Designing a nanobody against ribosomal protein uL24

The target was uL24, a protein of the large ribosomal subunit. The site of interest was a patch of strands and loops where lysines lay among nonpolar, polar and acidic residues.

Target sequence: MATNNGAGKARHKFHVKKGDTVQVISGKDKGKVGKVSEVLPTAGKVIVEGVNMQTKHVKPQGDQQGQTLRREAPIYSCKVMLYSDKKKQASRVGHTVTDAGKKVRVLKKTGEILDK

Starting nanobody (VHH): QVQLVESGGGLVQPGGSLRLSCAASGITGNIVAMGWYRQAPGKQRELVARSLSGVTTTYADSVKGRFTISRDNDKSTVYLQMNSLKPEDTAVYYCNIVIFNPEGFPNEDSWGQGTQVTVSS

Backbone model:
Amino acid sequence: MATNNGAGKARHKFHVKKGDTVQVISGKDKGKVGKVSEVLPTAGKVIVEGVNMQTKHVKPQGDQQGQTLRREAPIYSCKVMLYSDKKKQASRVGHTVTDAGKKVRVLKKTGEILDK
Amino acid sequence: QVQLVESGGGLVQPGGSLRLSCAASGITGNIVAMGWYRQAPGKQRELVARSLSGVTTTYADSVKGRFTISRDNDKSTVYLQMNSLKPEDTAVYYCNIVIFNPEGFPNEDSWGQGTQVTVSS
């Protein structure tokens, strides 16, 4: 289920890019929507703002007071879908070719072009 | 059923400030997005400010630096602080809340009735 395999299998196209808005469709953060801040294609993971928040306690050092840090940890890309702000819903990604011949991503449910 | 009630609109002189409030009731799921839209006469409704699950915020270019979206920590209330108002900001302002639909159908998209903001000298 959560298996990553970069060897021995044909690599599926990674559907998410940095800057995309996505909705979490499974797991503990199901329903959350956020912007993709980082893509980890080899691991098949993404970092999404406000999703999979982890708390790290930084110990006191010298004169520095200890502190608590919150940051996003990676999640598998299969747990997210592209989100349309205009239609307020998640959508699968397809592809189309522009008048200029450029292959771009499109939201299947809405027809919105993602790569301009 | 989600109900949204906007308030805080009114008549104000250029350079003035208003704070819009949107009280939500009947929320039965996780909030996906909260936002403010506006529609001037003869124009299409446009995004003013949007907060995605409370982390990512987006503002229309025409209001950046002047408007701030925020949320009451203890309430289902979202605010729009509008500073340095201009005649071009005159419009009906609508609150929008999107609720997660775990059934896989489109998320629940709810709109308020709108509150009039008029900026005139």
């Amino acid at each position: 289920m959560a298996t990553n395999n970069g060897a021995g299998k044909a690599r599926h196209k990674f559907h998410v890019k940095k800057g995309d808005t996505v909705q979490v469709i499974s797991g503990k953060d199901k329903g959350k929507v956020g912007k993709v801040s980082e893509v980890l294609p080899t691991a098949g993971k993404v970092i999404v703002e406000g999703v999979n928040m982890q708390t790290k306690h930084v110990k006191p050092q010298g004169d520095q007071q200890g502190q608590t840090l919150r940051r996003e940890a990676p999640i598998y890309s299969c747990k997210v879908m592209l989100y349309s702000d205009k239609k307020k819903q998640a959508s699968r990604v397809g592809h189309t070719v522009t008048d200029a011949g450029k292959k771009v991503r499109v939201l299947k449910k809405t027809g919105e072009i993602l790569d301009k | 059923q989600v109900q949204l009630v906007e308030s805080g609109g009114g008549l104000v002189q250029p350079g003035g400030s208003l704070r819009l409030s949107c009280a939500a009731s009947g929320i039965t799921g996780n909030i996906v997005a909260m936002g403010w839209y506006r529609q001037a006469p003869g124009k299409q409704r446009e995004l003013v400010a949007r907060s995605l699950s409370g982390v990512t915020t987006t503002y229309a270019d025409s209001v950046k630096g002047r408007f701030t979206i925020s949320r009451d920590n203890d309430k289902s209330t979202v605010y729009l602080q509008m500073n340095s108002l201009k005649p071009e900001d005159t419009a009906v302002y609508y609150c929008n809340i999107v609720i997660f639909n775990p059934e896989g159908f489109p998320n629940e998209d709810s709109w308020g009735q709108g509150t009039q903001v008029t900026v005139s000298s």

All structures and binding outcomes here were predicted by computer, and none was measured. Each step mutated the best nanobody so far, called the reference, beginning with a design that the model could not place confidently on uL24. Numbering runs sequentially along each chain, without an antibody scheme.

With Leu52→Phe + Asp109→Glu, predicted affinity rose. The nanobody now settled into place, with Phe52 in its CDR2 loop against target Thr21, Val33 and Tyr83, and Glu109 in CDR3 forming a salt bridge with target Lys88. A broad ring plausibly suited the largely nonpolar patch, and a longer acid may have reached the lysine more easily. Either could explain the gain, and both entered the reference.

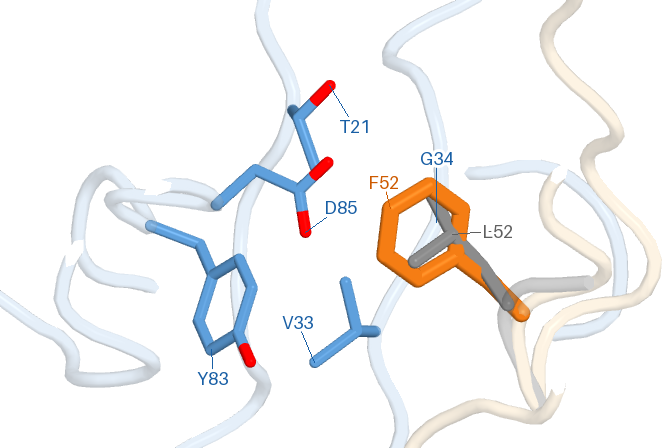
Leu52→Phe near target Thr21, Val33 and Tyr83, with the old side chain gray, the new one orange and target residues blue. These views use one predicted model apiece and draw its polar contacts as dashes; only those that persist from model to model count as bonds in the text.

The Val32→Leu + Phe52→Leu variant was predicted to bind more weakly than the reference. Val32 in CDR1 had shared target Val33 and Tyr83 with Phe52. Enlarging one side chain while removing the other's ring may have spoiled that joint fit. The variant had no reliable placement and was dropped.

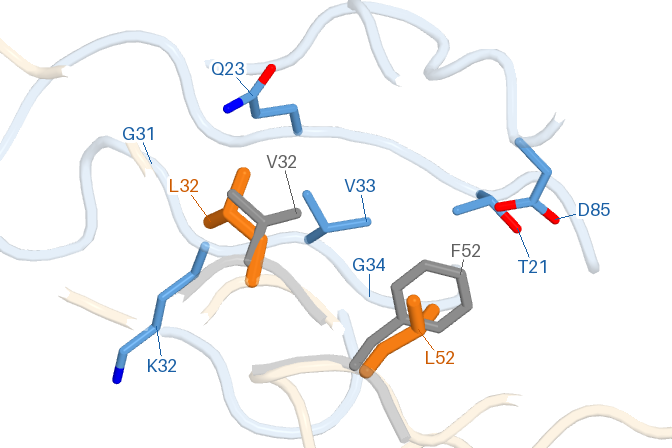
Val32→Leu + Phe52→Leu near target Thr21, Gly31 and Val33.

Relative to the reference, Phe52→Leu + Gly54→Glu probably bound worse, according to the model. Gly54 in CDR2 had made backbone hydrogen bonds with target Val33 and Gly50, but this variant could not be positioned with confidence. The missing ring or a new acid near target Glu49 might have been responsible. Neither mutation was kept.

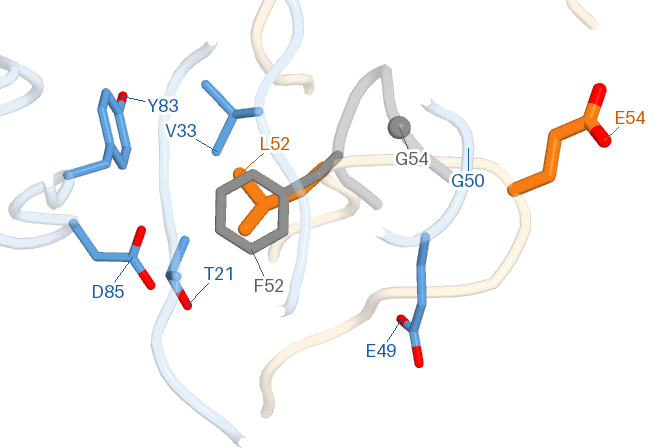
Phe52→Leu + Gly54→Glu near target Val33, Glu49, Gly50 and Tyr83.

Asn96→Ser + Glu109→Tyr seemed to diminish predicted affinity sharply, leaving no dependable binding arrangement. Asn96 in CDR3 had only grazed target Lys88, whereas Glu109 had paired with its charge. Neutral tyrosine cannot form that salt bridge, making it the likelier cause.

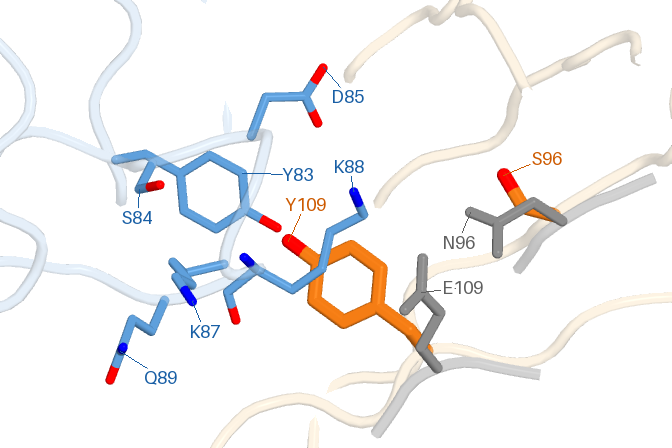
Asn96→Ser + Glu109→Tyr, overlaid on the reference pose, near target Tyr83, Lys88 and Gln89.

With Thr56→Leu + Gly104→Tyr, computed affinity rose. Thr56 in CDR2 had touched target Lys35 and hydrogen-bonded to its backbone and to target Glu49. Leu56 instead lay against target Gly34 and Lys35. In CDR3, Gly104 had brushed target Lys109, while Tyr104 made no lasting contact.

Elsewhere, binder Phe100 gained contact with target Ile25, and binder Ser53 and Gly54 lost their hydrogen bonds to the target backbone. Better nonpolar packing may have outweighed the lost bonds. This variant became the reference.

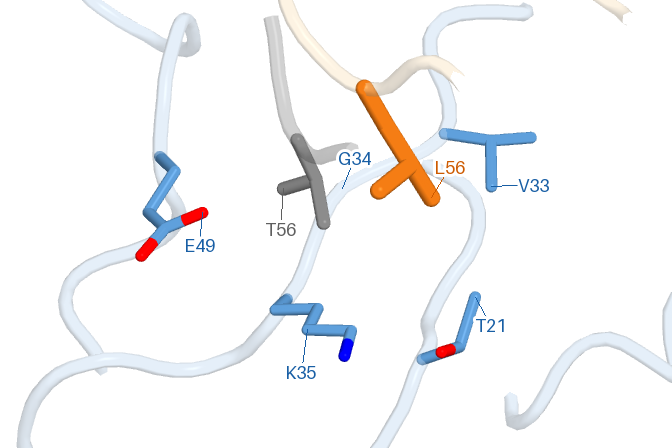
Thr56→Leu near target Gly34, Lys35 and Glu49.

The Asn30→Tyr + Asn107→Thr variant was a much weaker binder in the model, with no convincing placement. Asn30 in CDR1 and Asn107 in CDR3 had hydrogen-bonded to the backbone of target Lys30 and Lys88, respectively. Such bonds depend on reach and angle, which a bulky ring and a short, branched side chain may have failed to match.

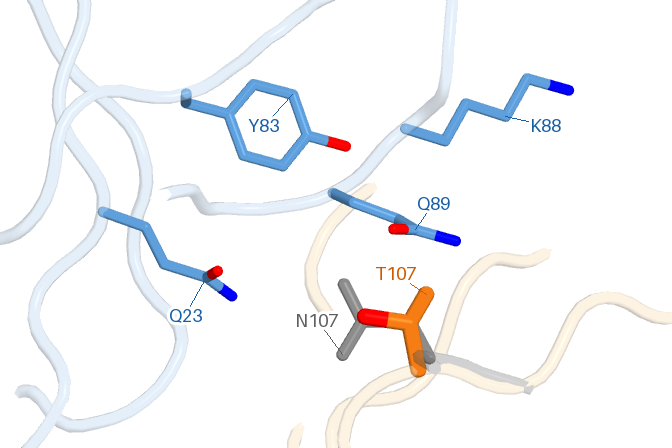
Asn107→Thr near target Gln23, Lys88 and Gln89.

Relative to the reference, Gly54→Pro + Pro106→Arg was predicted to bind better. Gly54 had by now only skimmed target Lys32 and Val33, whereas Pro54 nestled against target Lys32, Gly50 and Val51. Position 106 in CDR3 grazed target Gln89 both before and after. Binder Ser53 gained a backbone hydrogen bond with target Val33, and binder Phe105 replaced Phe100 against target Ile25.

Proline may have filled space while steadying CDR2, although the mutation at 106 could also have helped by reshaping CDR3. Both were carried into the reference.

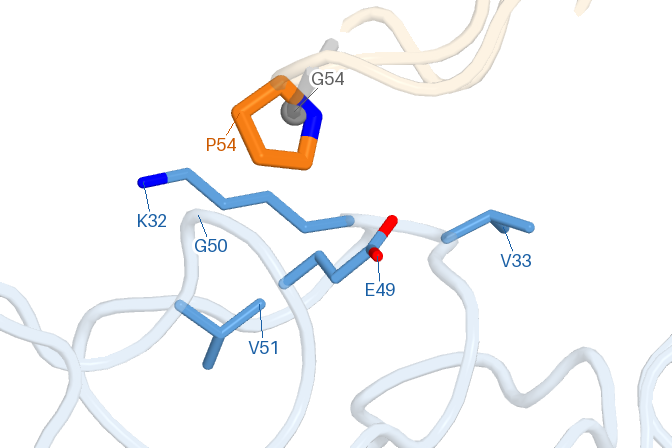
Gly54→Pro near target Lys32, Gly50 and Val51.

Phe52→Asn + Asn107→Ser appeared to cut modelled affinity severely, and the nanobody lost its defined position. Phe52 had covered target Val33 and Tyr83, a poor match in principle for a small polar amide. Asn107 had hydrogen-bonded to target Gln23, the Lys88 backbone and, through its own backbone, Gln89. Serine was perhaps too short to preserve that network.

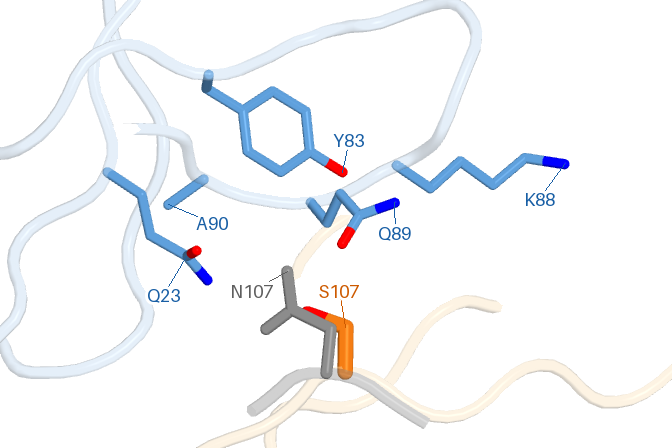
Asn107→Ser near target Gln23, Lys88 and Gln89.

With Phe52→Pro + Phe100→Trp, predicted affinity fell steeply, and no trustworthy complex emerged. Phe100 in CDR3 had rested on target Lys30 and Gly31, where tryptophan would need more room. Proline at 52 removed the aromatic ring from target Val33 and Tyr83 and may also have distorted the binder's backbone.

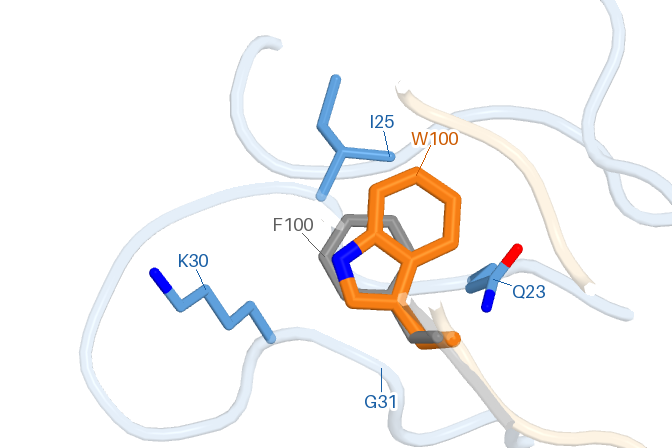
Phe100→Trp near target Gln23, Ile25, Lys30 and Gly31.

The Pro54→Glu + Phe100→Trp variant came out weaker than the reference in the prediction. Trp100 kept contact with target Gly31 but exchanged Lys30 for Gln23, so the larger ring could be accommodated. Glu54 held none of proline's contacts, and the bond between binder Ser53 and target Val33 disappeared. A looser CDR2 was a plausible explanation.

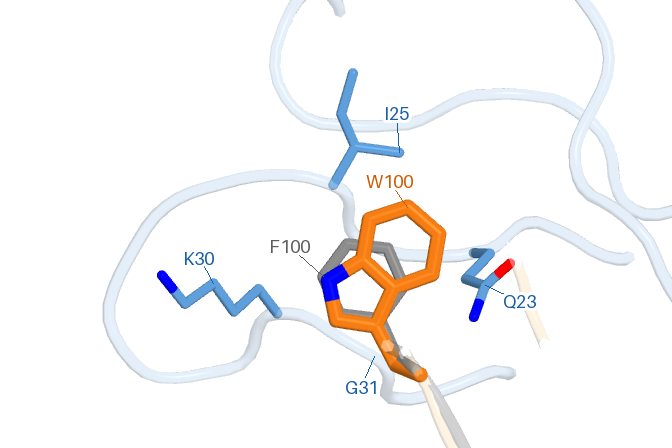
Phe100→Trp beside target Gln23 and Gly31, with Ile25 and Lys30 also drawn.

Relative to the reference, Val32→Met + Phe105→Ser was expected to bind far worse, and its placement was uncertain. Val32 had sat against target Gly31 and Val33, and Phe105 against target Ile25. Methionine may have crowded the first spot, while serine offered little nonpolar surface for the second.

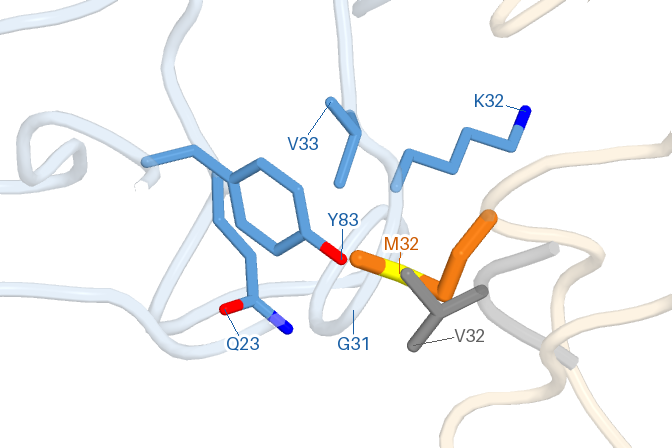
Val32→Met near target Gly31, Val33 and Tyr83.

Asn96→Leu + Asn107→Thr seemed to reduce computed affinity greatly, with no clear binding mode remaining. Asn96 had made only glancing contact with target Lys88, so disruption of the Asn107 hydrogen bonds was the simpler explanation. An effect of leucine on the loop's shape could not be excluded.

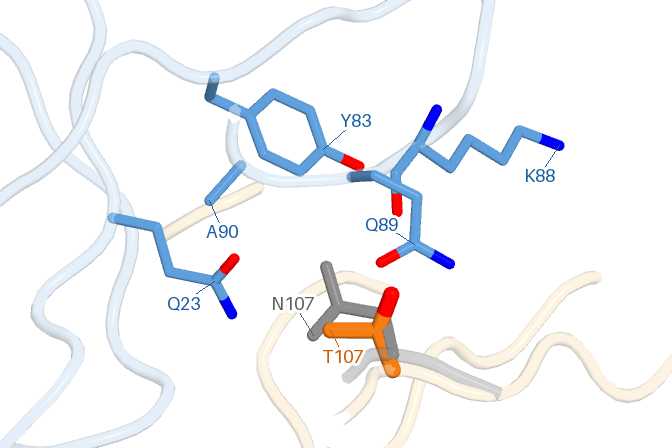
Asn107→Thr, overlaid on the reference pose, near target Gln23, Lys88 and Gln89.

With Phe52→Leu + Pro54→Glu, modelled affinity dropped a long way. Leu52 still touched target Val33 and Tyr83, and binder Val32 shifted from target Gly31 to Tyr83. Glu54 again found no steady partner, and binder Ser53 again lost its bond to target Val33. The drop exceeded that for Pro54→Glu + Phe100→Trp, suggesting that leucine could reach the same neighbors as phenylalanine without fitting them as well.

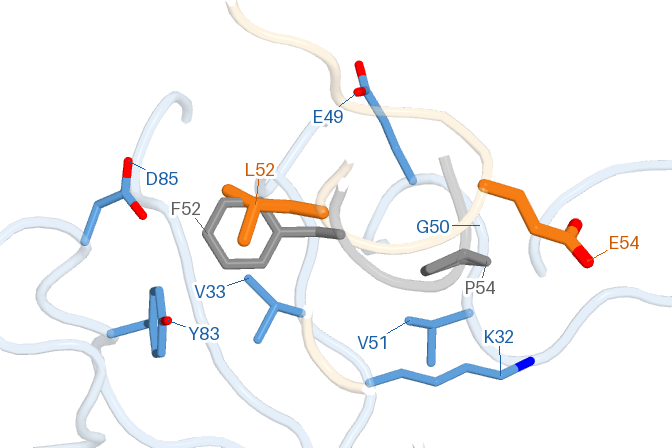
Phe52→Leu + Pro54→Glu near target Lys32, Val33, Gly50 and Tyr83.

The Val32→Glu + Ser53→Thr variant was predicted to be much weaker and had no settled position. Glutamate would have put a charge against target Gly31 and Val33, with nothing there to offset it. Ser53 had bonded to target Val33 through its backbone, which threonine also has, but the added branch might have disturbed the fit.

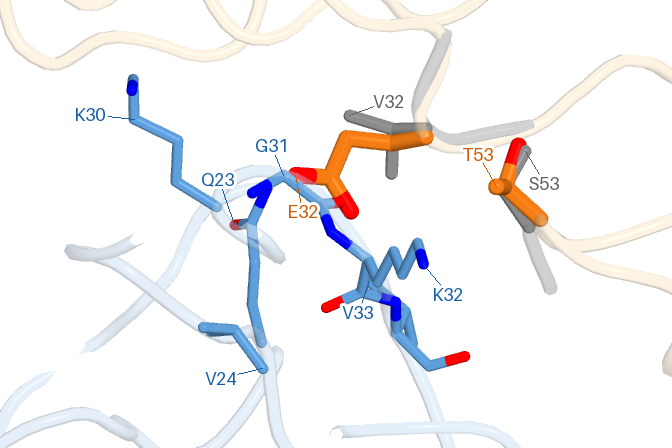
Val32→Glu + Ser53→Thr, overlaid on the reference pose, near target Gly31, Lys32 and Val33.

Relative to the reference, Asn30→Trp + Val55→Lys probably bound worse, going by the prediction. Trp30 leaned on target Lys30 in place of asparagine's hydrogen bond. In CDR2, Val55 had touched target Glu49 and Gly50, while Lys55 kept Glu49 and formed a salt bridge with target Glu72. The new charge pair apparently did not repay what was lost.

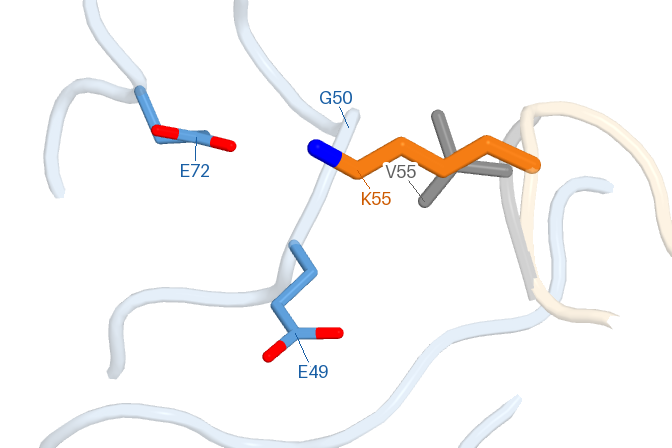
Val55→Lys near target Glu49, Gly50 and Glu72.

Phe52→Leu + Thr58→Lys appeared to lower predicted affinity drastically. Thr58 in CDR2 had no stable contact, and Lys58 scarcely reached target Asp85. Leu52 stayed on target Val33 and Tyr83, but binder Val32 again traded target Gly31 for Tyr83, and binder Pro54 lost target Lys32 and Val51. The ring at 52 may therefore have helped to position its neighbors.

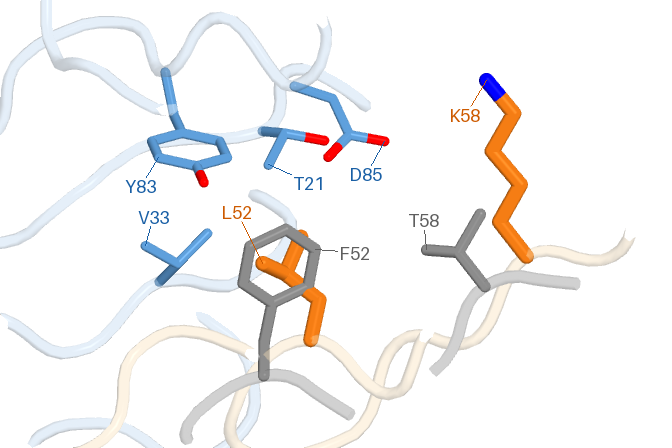
Phe52→Leu + Thr58→Lys near target Val33, Tyr83 and Asp85.

The best design overall was the reference from the seventh step, carrying Leu52→Phe + Gly54→Pro + Thr56→Leu + Gly104→Tyr + Pro106→Arg + Asp109→Glu. It was predicted to bind far better than the start, with moderate confidence in its interface.

Final nanobody: QVQLVESGGGLVQPGGSLRLSCAASGITGNIVAMGWYRQAPGKQRELVARSFSPVLTTYADSVKGRFTISRDNDKSTVYLQMNSLKPEDTAVYYCNIVIFNPEYFRNEESWGQGTQVTVSS

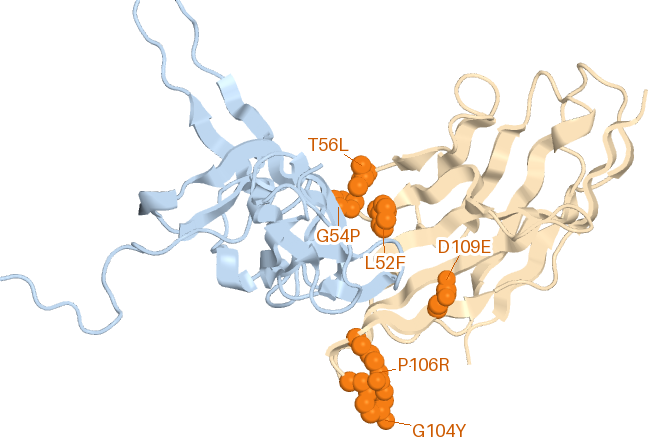
The final complex, with the target pale blue, the binder pale orange and side chains that differ from the start as orange spheres.

Because mutations came in pairs, the lessons for single positions are inferences. The predictions favored close nonpolar packing around target Val33 and Tyr83, using an aromatic Phe52, a compact Val32 and a rigid Pro54. Val55 and Leu56 extended that surface, and Ser53 tied it to the target backbone. In CDR3, they favored Phe100 on target Lys30 and Gly31, Phe105 on target Ile25, a hydrogen-bonding Asn107, and an acidic Glu109 facing target Lys88. Asn30 supplied another bond to the target backbone.

Binder Tyr37, Arg50 and Pro102 contacted target Lys88, Asp85 and Lys30, respectively, but were never varied, and Tyr104 and Arg106 had no clear contact role. The predictions disfavored designs that replaced Phe52, Asn30, Asn96 or Asn107, enlarged Val32, put glutamate at 54, or added lysine at 55 or 58. Despite its many charges, this site seemed to favor a snug nonpolar center with well-placed polar contacts around it.